The surface this nanobody covers is a run of strands and the loops beside them, a mix of greasy and charged side chains on a bacterial HTH LytTR-type domain-containing protein. All structures and binding outcomes here are computational predictions, and none comes from an assay.

The target: MNIFEYTFRMLEVHTKEGVYYQQAKISECLEKMRPYGFAMPHKSFVVNLDQVRGIKGYEITMMDGSVLPLSQKKGKAFREELNLFLAGRL

The starting nanobody: QVQLQESGGGLVQAGGSLRLSCAASGNIFGINIMGWYRQAPGKEREFVASITYQGITDYADSVKGRFTISRDNAKNTVYLQMNSLKPEDTAVYYCAVARRRPGRKYGKYHYWGQGTQVTVSS

Predicted starting complex, target first:
């Protein structure tokens, strides 16, 4: 639903209903979910842009108050995708 | 802050078996996913197997059906049962552990063991 987290080749799916696991590559997850407003802020994460509250430095705050890392390498591209997402919604 | 101690490596003939163990100690609260990687001489470190706290597993294709990962959550210990060993399984095997960050922070701390040598003779 909101966050995919990749750890030791295990894809954790974080939803309102709980945490589920998939045996999938995070790159395949991004390709599938990008049309639904998801983006990659960090090599280990794919997140729903609709659920992002904001970014401060290298931390992303989600609407529910949870915090994710924003990698230096992906920071510019992720901020651009978020800005386009917000502009299209408005 | 997490110390990992691997054991169970050694020399074994092809077709034989070994059981690796890795015990986690120190700041063990929030250990989430445990696993095994290996590195053969002249090669990059590669994934072998992983297991979640709930017991969900994944395996590299090259070991599927021959290796079994398991864990004892009470002892914070992960095991790798290696059956039908082949010379190409020769490598240093590294224990890997991911520990949750406190609070509502995503991301995990990653810890690696020093490795244990497995040598499979033909």
């Amino acid at each position: 639903m909101n966050i995919f987290e990749y750890t030791f080749r295990m894809l954790e799916v974080h939803t309102k209903e709980g945490v589920y696991y998939q045996q999938a590559k995070i790159s395949e997850c991004l390709e599938k979910m990008r049309p639904y407003g998801f983006a990659m802020p960090h090599k280990s994460f794919v997140v729903n842009l609709d659920q992002v509250r904001g970014i401060k430095g290298y931390e992303i705050t989600m609407m529910d108050g949870s915090v994710l890392p924003l990698s230096q390498k992906k920071g510019k591209a992720f901020r651009e995708e978020l800005n386009l997402f917000l502009a299209g919604r408005l | 802050q997490v110390q990992l101690q691997e054991s169970g490596g050694g020399l074994v003939q092809a077709g034989g078996s070994l059981r690796l163990s890795c015990a986690a100690s120190g700041n063990i609260f929030g250990i989430n996913i445990m696993g095994w990687y290996r590195q053969a001489p002249g090669k990059e470190r590669e994934f072998v197997a992983s297991i979640t706290y709930q017991g969900i597993t994944d395996y590299a294709d090259s070991v599927k059906g021959r290796f079994t990962i398991s864990r004892d959550n009470a002892k914070n210990t992960v095991y790798l049962q290696m059956n039908s060993l082949k010379p190409e399984d020769t490598a240093v095997y590294y224990c890997a552990v991911a520990r949750r960050r406190p609070g509502r922070k995503y991301g995990k701390y990653h810890y690696w063991g020093q490795g244990t040598q497995v040598t499979v003779s033909s």

Residues are numbered sequentially along each chain, without an antibody numbering scheme. Replacements are always in the binder, and each round is made on the running best and compared with it.

Does I56→L/D58→K reduce binding to the target? Both sites are in CDR2, where I56 rests on the target's M10 and Y21, and D58 forms a salt bridge with its R9 and touches Q23. Yes, predicted binding falls sharply, and no reliable pose emerges. A lysine facing R9 would turn attraction into repulsion, though the leucine may share the blame.

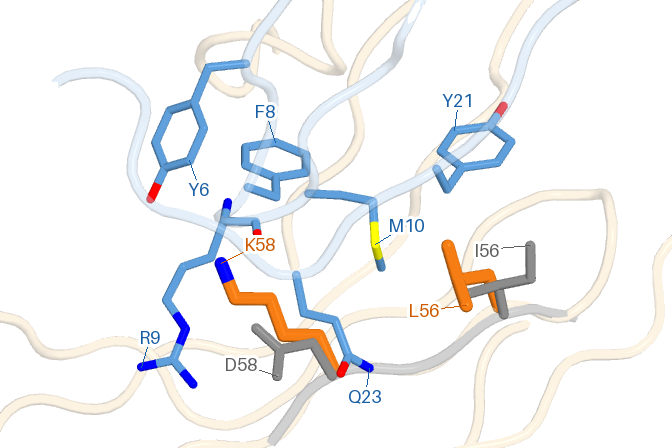
I56→L/D58→K laid onto the earlier pose near target R9, M10, Y21 and Q23, with old side chains gray, new ones orange and target residues blue. These views use one predicted model apiece and draw its polar contacts as dashes; some don't hold up in repeat predictions, and the text doesn't count them.

Does I33→D/S50→E/Y106→I improve recognition of the target? I33 in CDR1 touches target T7, F8 and M10, while S50 in CDR2 meets F8 and hydrogen-bonds to its backbone. Y106 in CDR3 lies against target I3, H14, F45, S66 and L68, and pairs backbone to backbone with V67. No, predicted recognition is far worse, with no dependable pose. Two acids beside the oily F8 ring are probably costly, as may be the loss of tyrosine's broad face.

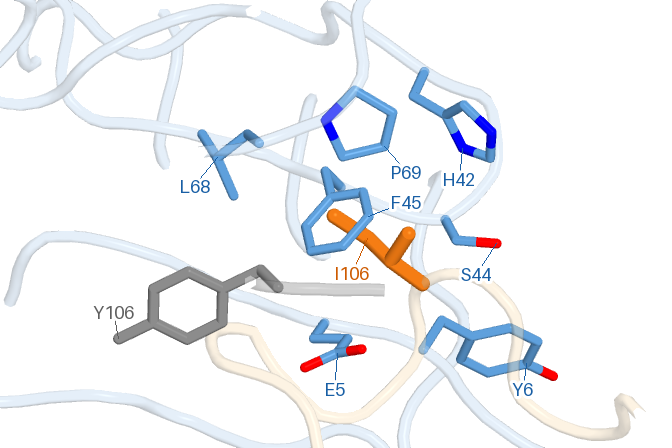
Y106→I laid onto the earlier pose, near target E5, F45 and L68.

Can S50→R/Y106→L be regarded as beneficial? These replace the small serine beside target F8 and the tyrosine against F45 and L68. No, the pair is predicted to be very detrimental, and the docking becomes uncertain. Arginine may crowd F8, while leucine keeps tyrosine's greasiness without its reach.

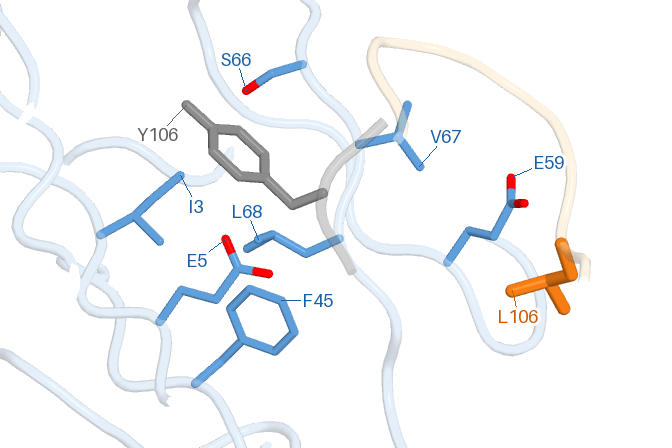
Y106→L laid onto the earlier pose, near target I3, F45 and L68.

Is R100→F/Y106→M/G107→M an upgrade? In CDR3, R100 only grazes target Y21, Y106 covers the patch around F45, and G107's backbone hydrogen-bonds to E5. No, it is a large predicted downgrade, with no convincing placement. Glycine allows backbone shapes that other residues resist, so replacing it could distort the loop just as the neighboring ring is lost.

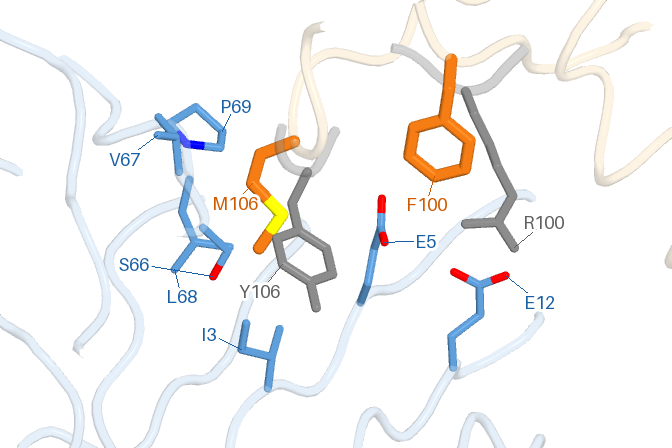
Y106→M/R100→F laid onto the earlier pose, near target I3, E5, E12 and L68.

Is binding stronger or weaker with D58→P/Y106→W? D58 holds the salt bridge to target R9, and Y106 lies across H14, F45 and L68. Much weaker, in the prediction, and the pose is unreliable. Proline removes the charge and constrains the CDR2 backbone, so we cannot tell whether the larger ring at 106 would be tolerated alone.

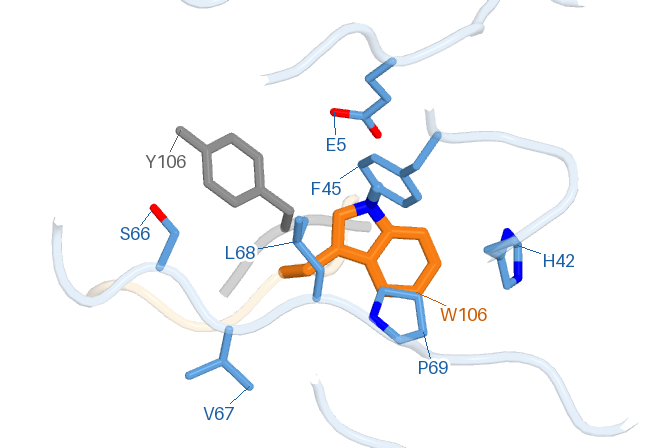
Y106→W beside target F45, S66, V67 and L68.

Does Y59→W/Y106→S reduce binding? Y59 in CDR2 hydrogen-bonds to target R9 through its backbone, whereas Y106 presses its side chain against the patch around F45. Yes, computed binding drops steeply, leaving no trustworthy pose. Tryptophan could in principle keep a backbone bond, so the likelier cause is serine leaving that patch uncovered.

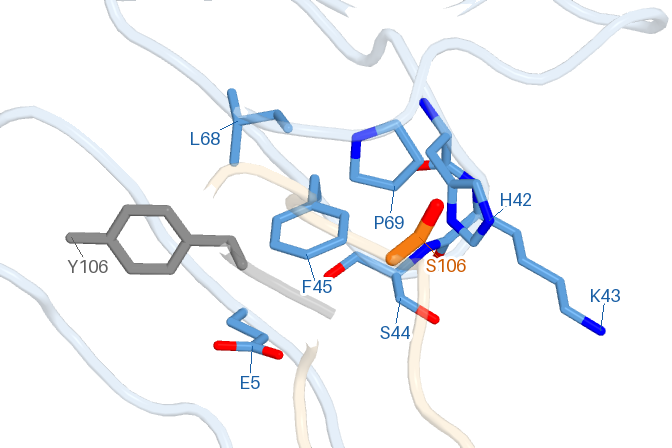
Y106→S laid onto the earlier pose, near target E5, F45 and L68.

Does Y106→K/G107→D confer improved recognition? These neighbors provide the ring against target F45 and the backbone bond to E5. No, modelled recognition worsens greatly, and the binder finds no clear placement. Aspartate would put a negative charge near E5, and lysine is probably a poor substitute for a flat ring.

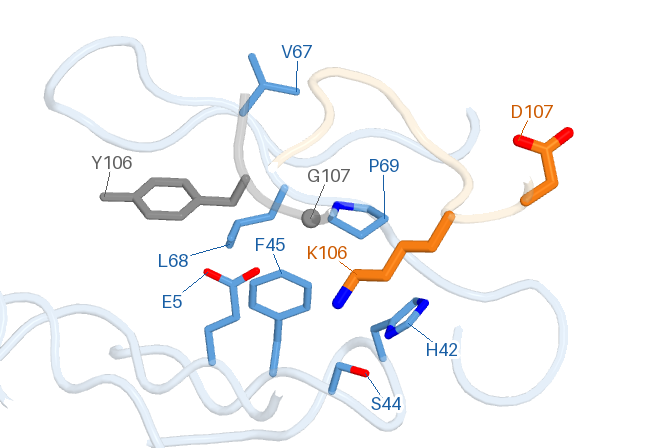
Y106→K/G107→D laid onto the earlier pose, near target E5, F45 and L68.

Is S50→N/V97→I/R104→N beneficial for engaging the target? S50 bonds to the backbone of target F8, which V97 in CDR3 merely brushes. R104, also in CDR3, forms a salt bridge with D64, touches S66 and pairs with V67's backbone. No, it is predicted to be highly detrimental, with no credible pose even though Y106 is intact. Crowding near F8 and the lost positive charge are both plausible causes.

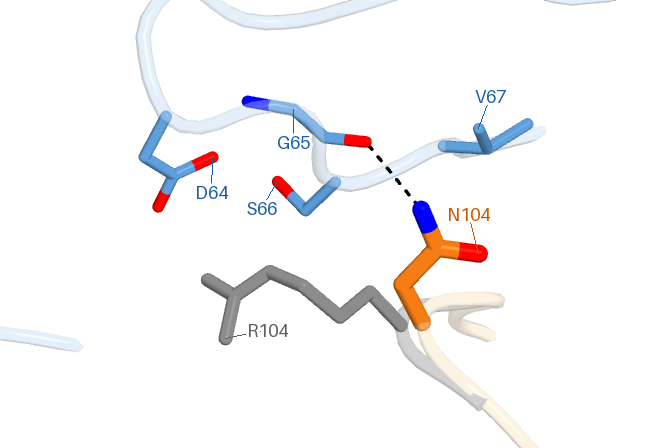
R104→N beside target D64, S66 and V67.

Is T52→V/D58→N an upgrade? T52 in CDR2 sits against target M10 and Y21, and D58 pairs with R9. Yes, it is a predicted upgrade and becomes the running best. V52 keeps the same partners, while N58 hydrogen-bonds to R9's backbone and still touches Q23. The gain comes despite lost bonds from Y59 to target R9 and K108 to T7, and the loss of R104's salt bridge with D64. Valine has threonine's shape without the hydroxyl, which may suit its greasy neighbors, but neither replacement is tested alone.

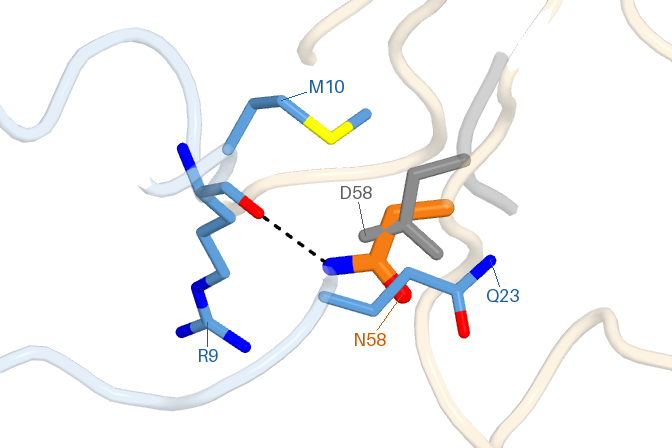
D58→N beside target R9, M10 and Q23.

Stronger or weaker: how does N58→D/K108→Y/H110→D bind? N58 holds the backbone of target R9. In CDR3, K108 forms salt bridges with E5 and E12 and touches T7, while H110 leans on F8. Much weaker, the prediction says. D58 regains its salt bridge and R100 finds target E5, but Y108 and D110 make no lasting contact. F47 and S50 also slip off F8, and I33 off M10, suggesting that an acid at 110 may unsettle the pocket around F8.

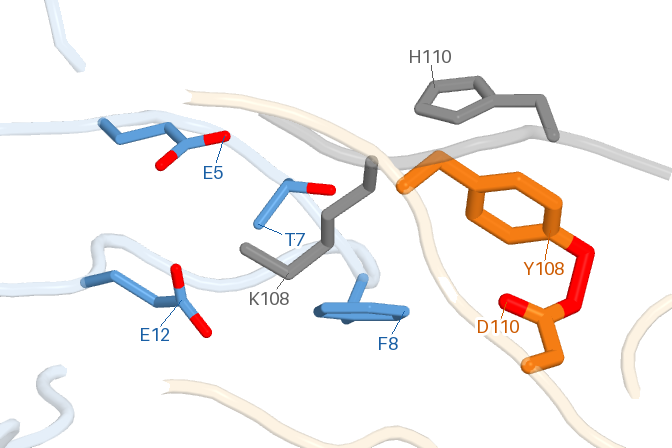
K108→Y/H110→D near target E5, T7, F8 and E12.

Does T57→S/H110→K reduce binding? T57 in CDR2 makes a backbone hydrogen bond to target Q23, and H110 borders F8. No, predicted binding increases, and both replacements are carried forward. S57 and K110 preserve those contacts, and Y106 gains a hydrogen bond to target H14, while I33 loses M10 and K108 loses T7. Lysine's long hydrocarbon stem can lie against a ring, but the contacts do not clearly explain the gain.

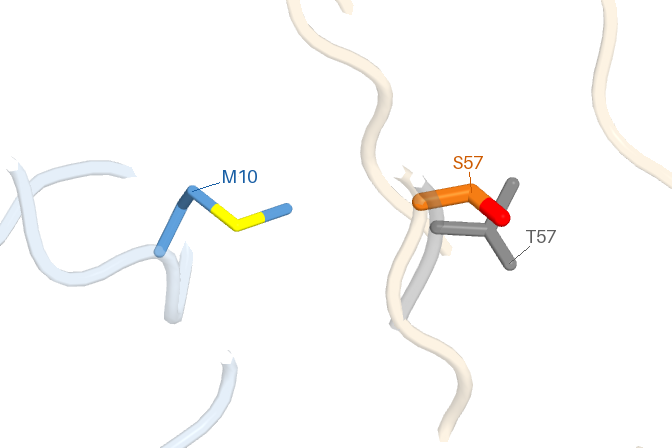
T57→S with target M10 nearby.

Does I33→L/Q54→Y/N58→Q improve recognition? I33 touches target T7 and F8, Q54 in CDR2 rests on Y21, and N58 bonds to R9's backbone. No, predicted recognition is much poorer, without a dependable pose. Two replacements look conservative, but shifted branching or extra length could spoil a close fit, as could the bulky new ring at 54.

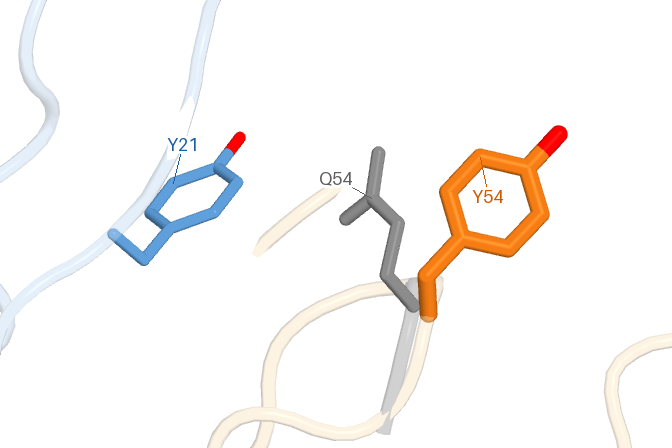
Q54→Y laid onto the earlier pose, beside target Y21.

Can A96→T/V97→I/Y106→R be counted as beneficial? A96 in CDR3 lies against target F8, V97 skims it, and Y106 covers the F45 patch while hydrogen-bonding to H14. No, it is predicted to be detrimental, although a pose survives. T96 and I97 meet F8 much as before. R106 keeps most of the patch and the V67 backbone pairing, but loses I3 and hydrogen-bonds to S66 instead of H14. Arginine's flat tip may partly imitate the ring.

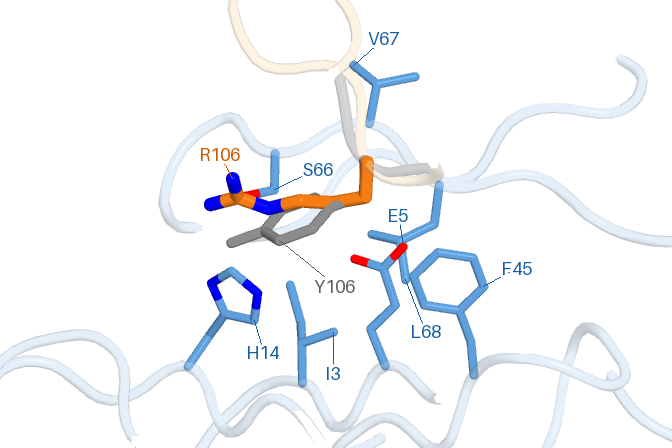
Y106→R among target I3, H14, F45, S66 and L68.

Is I33→R/N58→F/G107→D an upgrade? I33 flanks target T7 and F8, N58 bonds to R9's backbone, and G107 bonds to E5. No, it is a steep computed downgrade, and no reliable complex forms. Any of the three could contribute: arginine brings charge beside F8, phenylalanine cannot make asparagine's hydrogen bond, and aspartate approaches another acid.

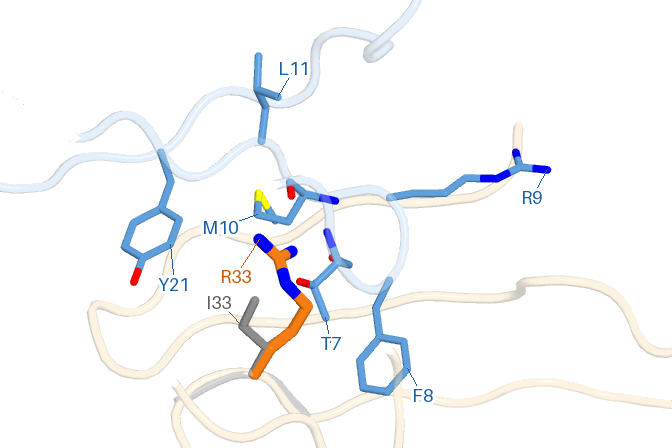
I33→R laid onto the earlier pose, near target T7, F8 and M10.

Is binding stronger or weaker with N32→T/Y53→R/K108→Y? N32 in CDR1 hydrogen-bonds to target E12 and Y21, Y53 in CDR2 has no consistent partner, and K108 bridges to E5 and E12. Stronger, as modelled, making this the running best. T32 only brushes the old partners and R53 stays free, but Y108 lies across target E5, T7 and E12 and hydrogen-bonds to E12. R100 takes over both salt bridges, and K105 in CDR3 pairs with target D64 as R104 lets go of that region.

The likely advantage is that a ring adds coverage while the acids still have a positive partner. K108→Y also appeared in the poor variant carrying D110, so its value seems to depend on its company.

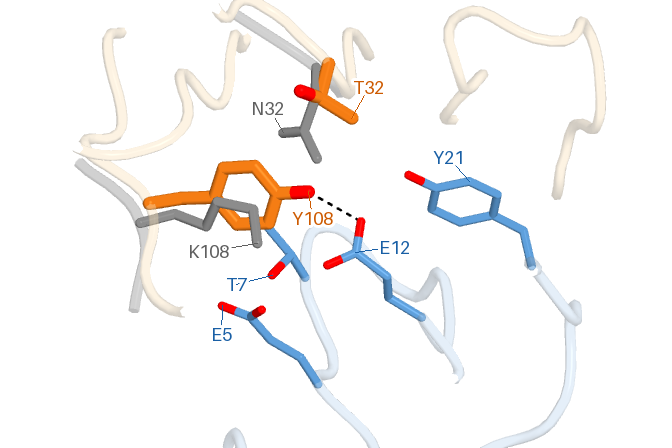
K108→Y/N32→T near target E5, T7, E12 and Y21.

Does R100→I/G107→D reduce binding? R100 now pairs with target E5 and E12, and G107's backbone bonds to E5. Yes, expected binding falls heavily, and the pose becomes uncertain. Removing a positive charge and adding a negative one probably leaves the loop at odds with these glutamates.

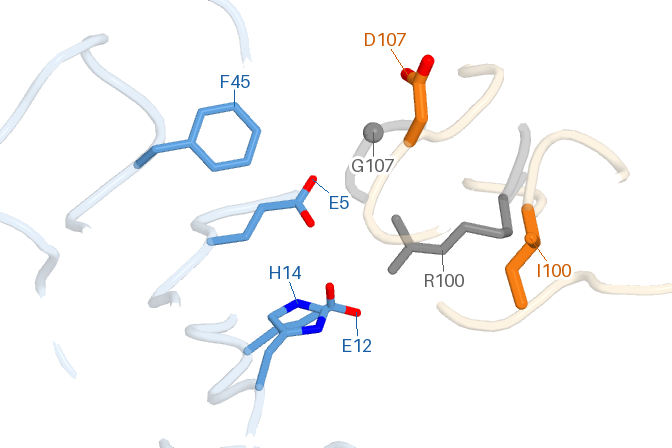
R100→I/G107→D laid onto the earlier pose, near target E5, E12 and H14.

Does S57→T/K105→D confer better recognition? S57 bonds to target Q23 through its backbone, and K105 forms the salt bridge with D64. No, predicted recognition worsens. T57 keeps its bond, but D105 loses D64 and only skims E5 and H14. The charge reversal is the likelier cause, though undoing the serine may matter too.

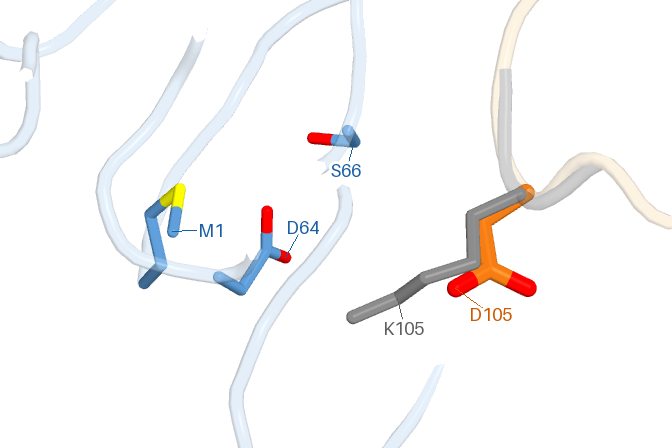
K105→D near target D64 and S66.

Is T32→S/S57→N/R100→K beneficial? T32 lightly touches target E12 and Y21, S57 bonds to Q23, and R100 bridges to E5 and E12. No, it is predicted to be detrimental. S32 and N57 behave like their predecessors, but K100 holds no lasting contact. Charge alone seems insufficient, perhaps because arginine's longer, forked tip is better at spanning two glutamates.

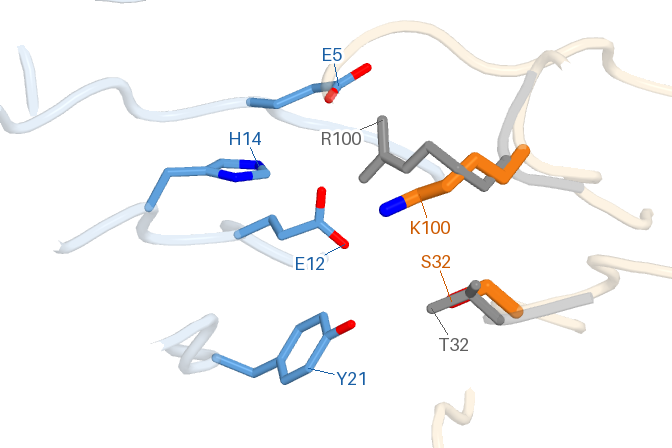
R100→K/T32→S near target E5, E12 and Y21.

The best design overall therefore carries N32→T/T52→V/Y53→R/T57→S/D58→N/K108→Y/H110→K. It is predicted to bind far better than the start, with a confidently modelled interface.

Its sequence: QVQLQESGGGLVQAGGSLRLSCAASGNIFGITIMGWYRQAPGKEREFVASIVRQGISNYADSVKGRFTISRDNAKNTVYLQMNSLKPEDTAVYYCAVARRRPGRKYGYYKYWGQGTQVTVSS

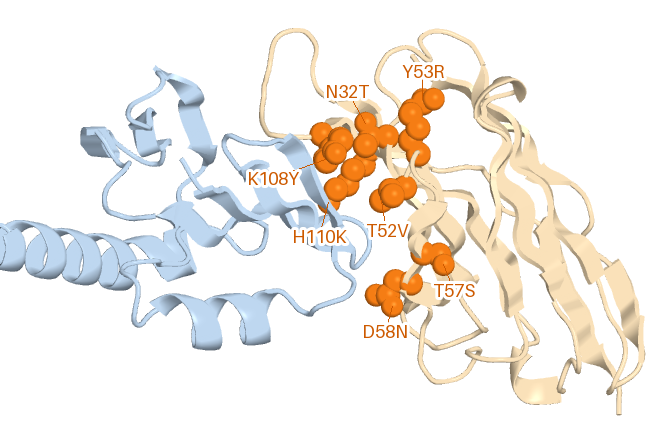
The whole final complex, with the target pale blue, the binder pale orange and side chains that differ from the start as orange spheres.

So what does this target want? Since every round combines replacements, the lessons for single positions are inferences. The predictions favor a snug, largely hydrophobic pocket for target F8, built from binder I33, Y37, F47, S50, A96, A98 and W112, with K110 alongside. They favor tyrosine at 106 over the target's I3, H14, F45, S66 and L68, since every variant without it fares worse. In CDR2, they favor a compact, greasy V52 against target M10 and Y21, and a neutral N58 bonding to R9's backbone.

For the target's acids, the favored arrangement is R100 facing E5 and E12, Y108 lying across them, and K105 facing D64. The predictions argue against charge or extra bulk at binder positions 33 and 50, acids at 105 or 110, and giving up the glycine at 107.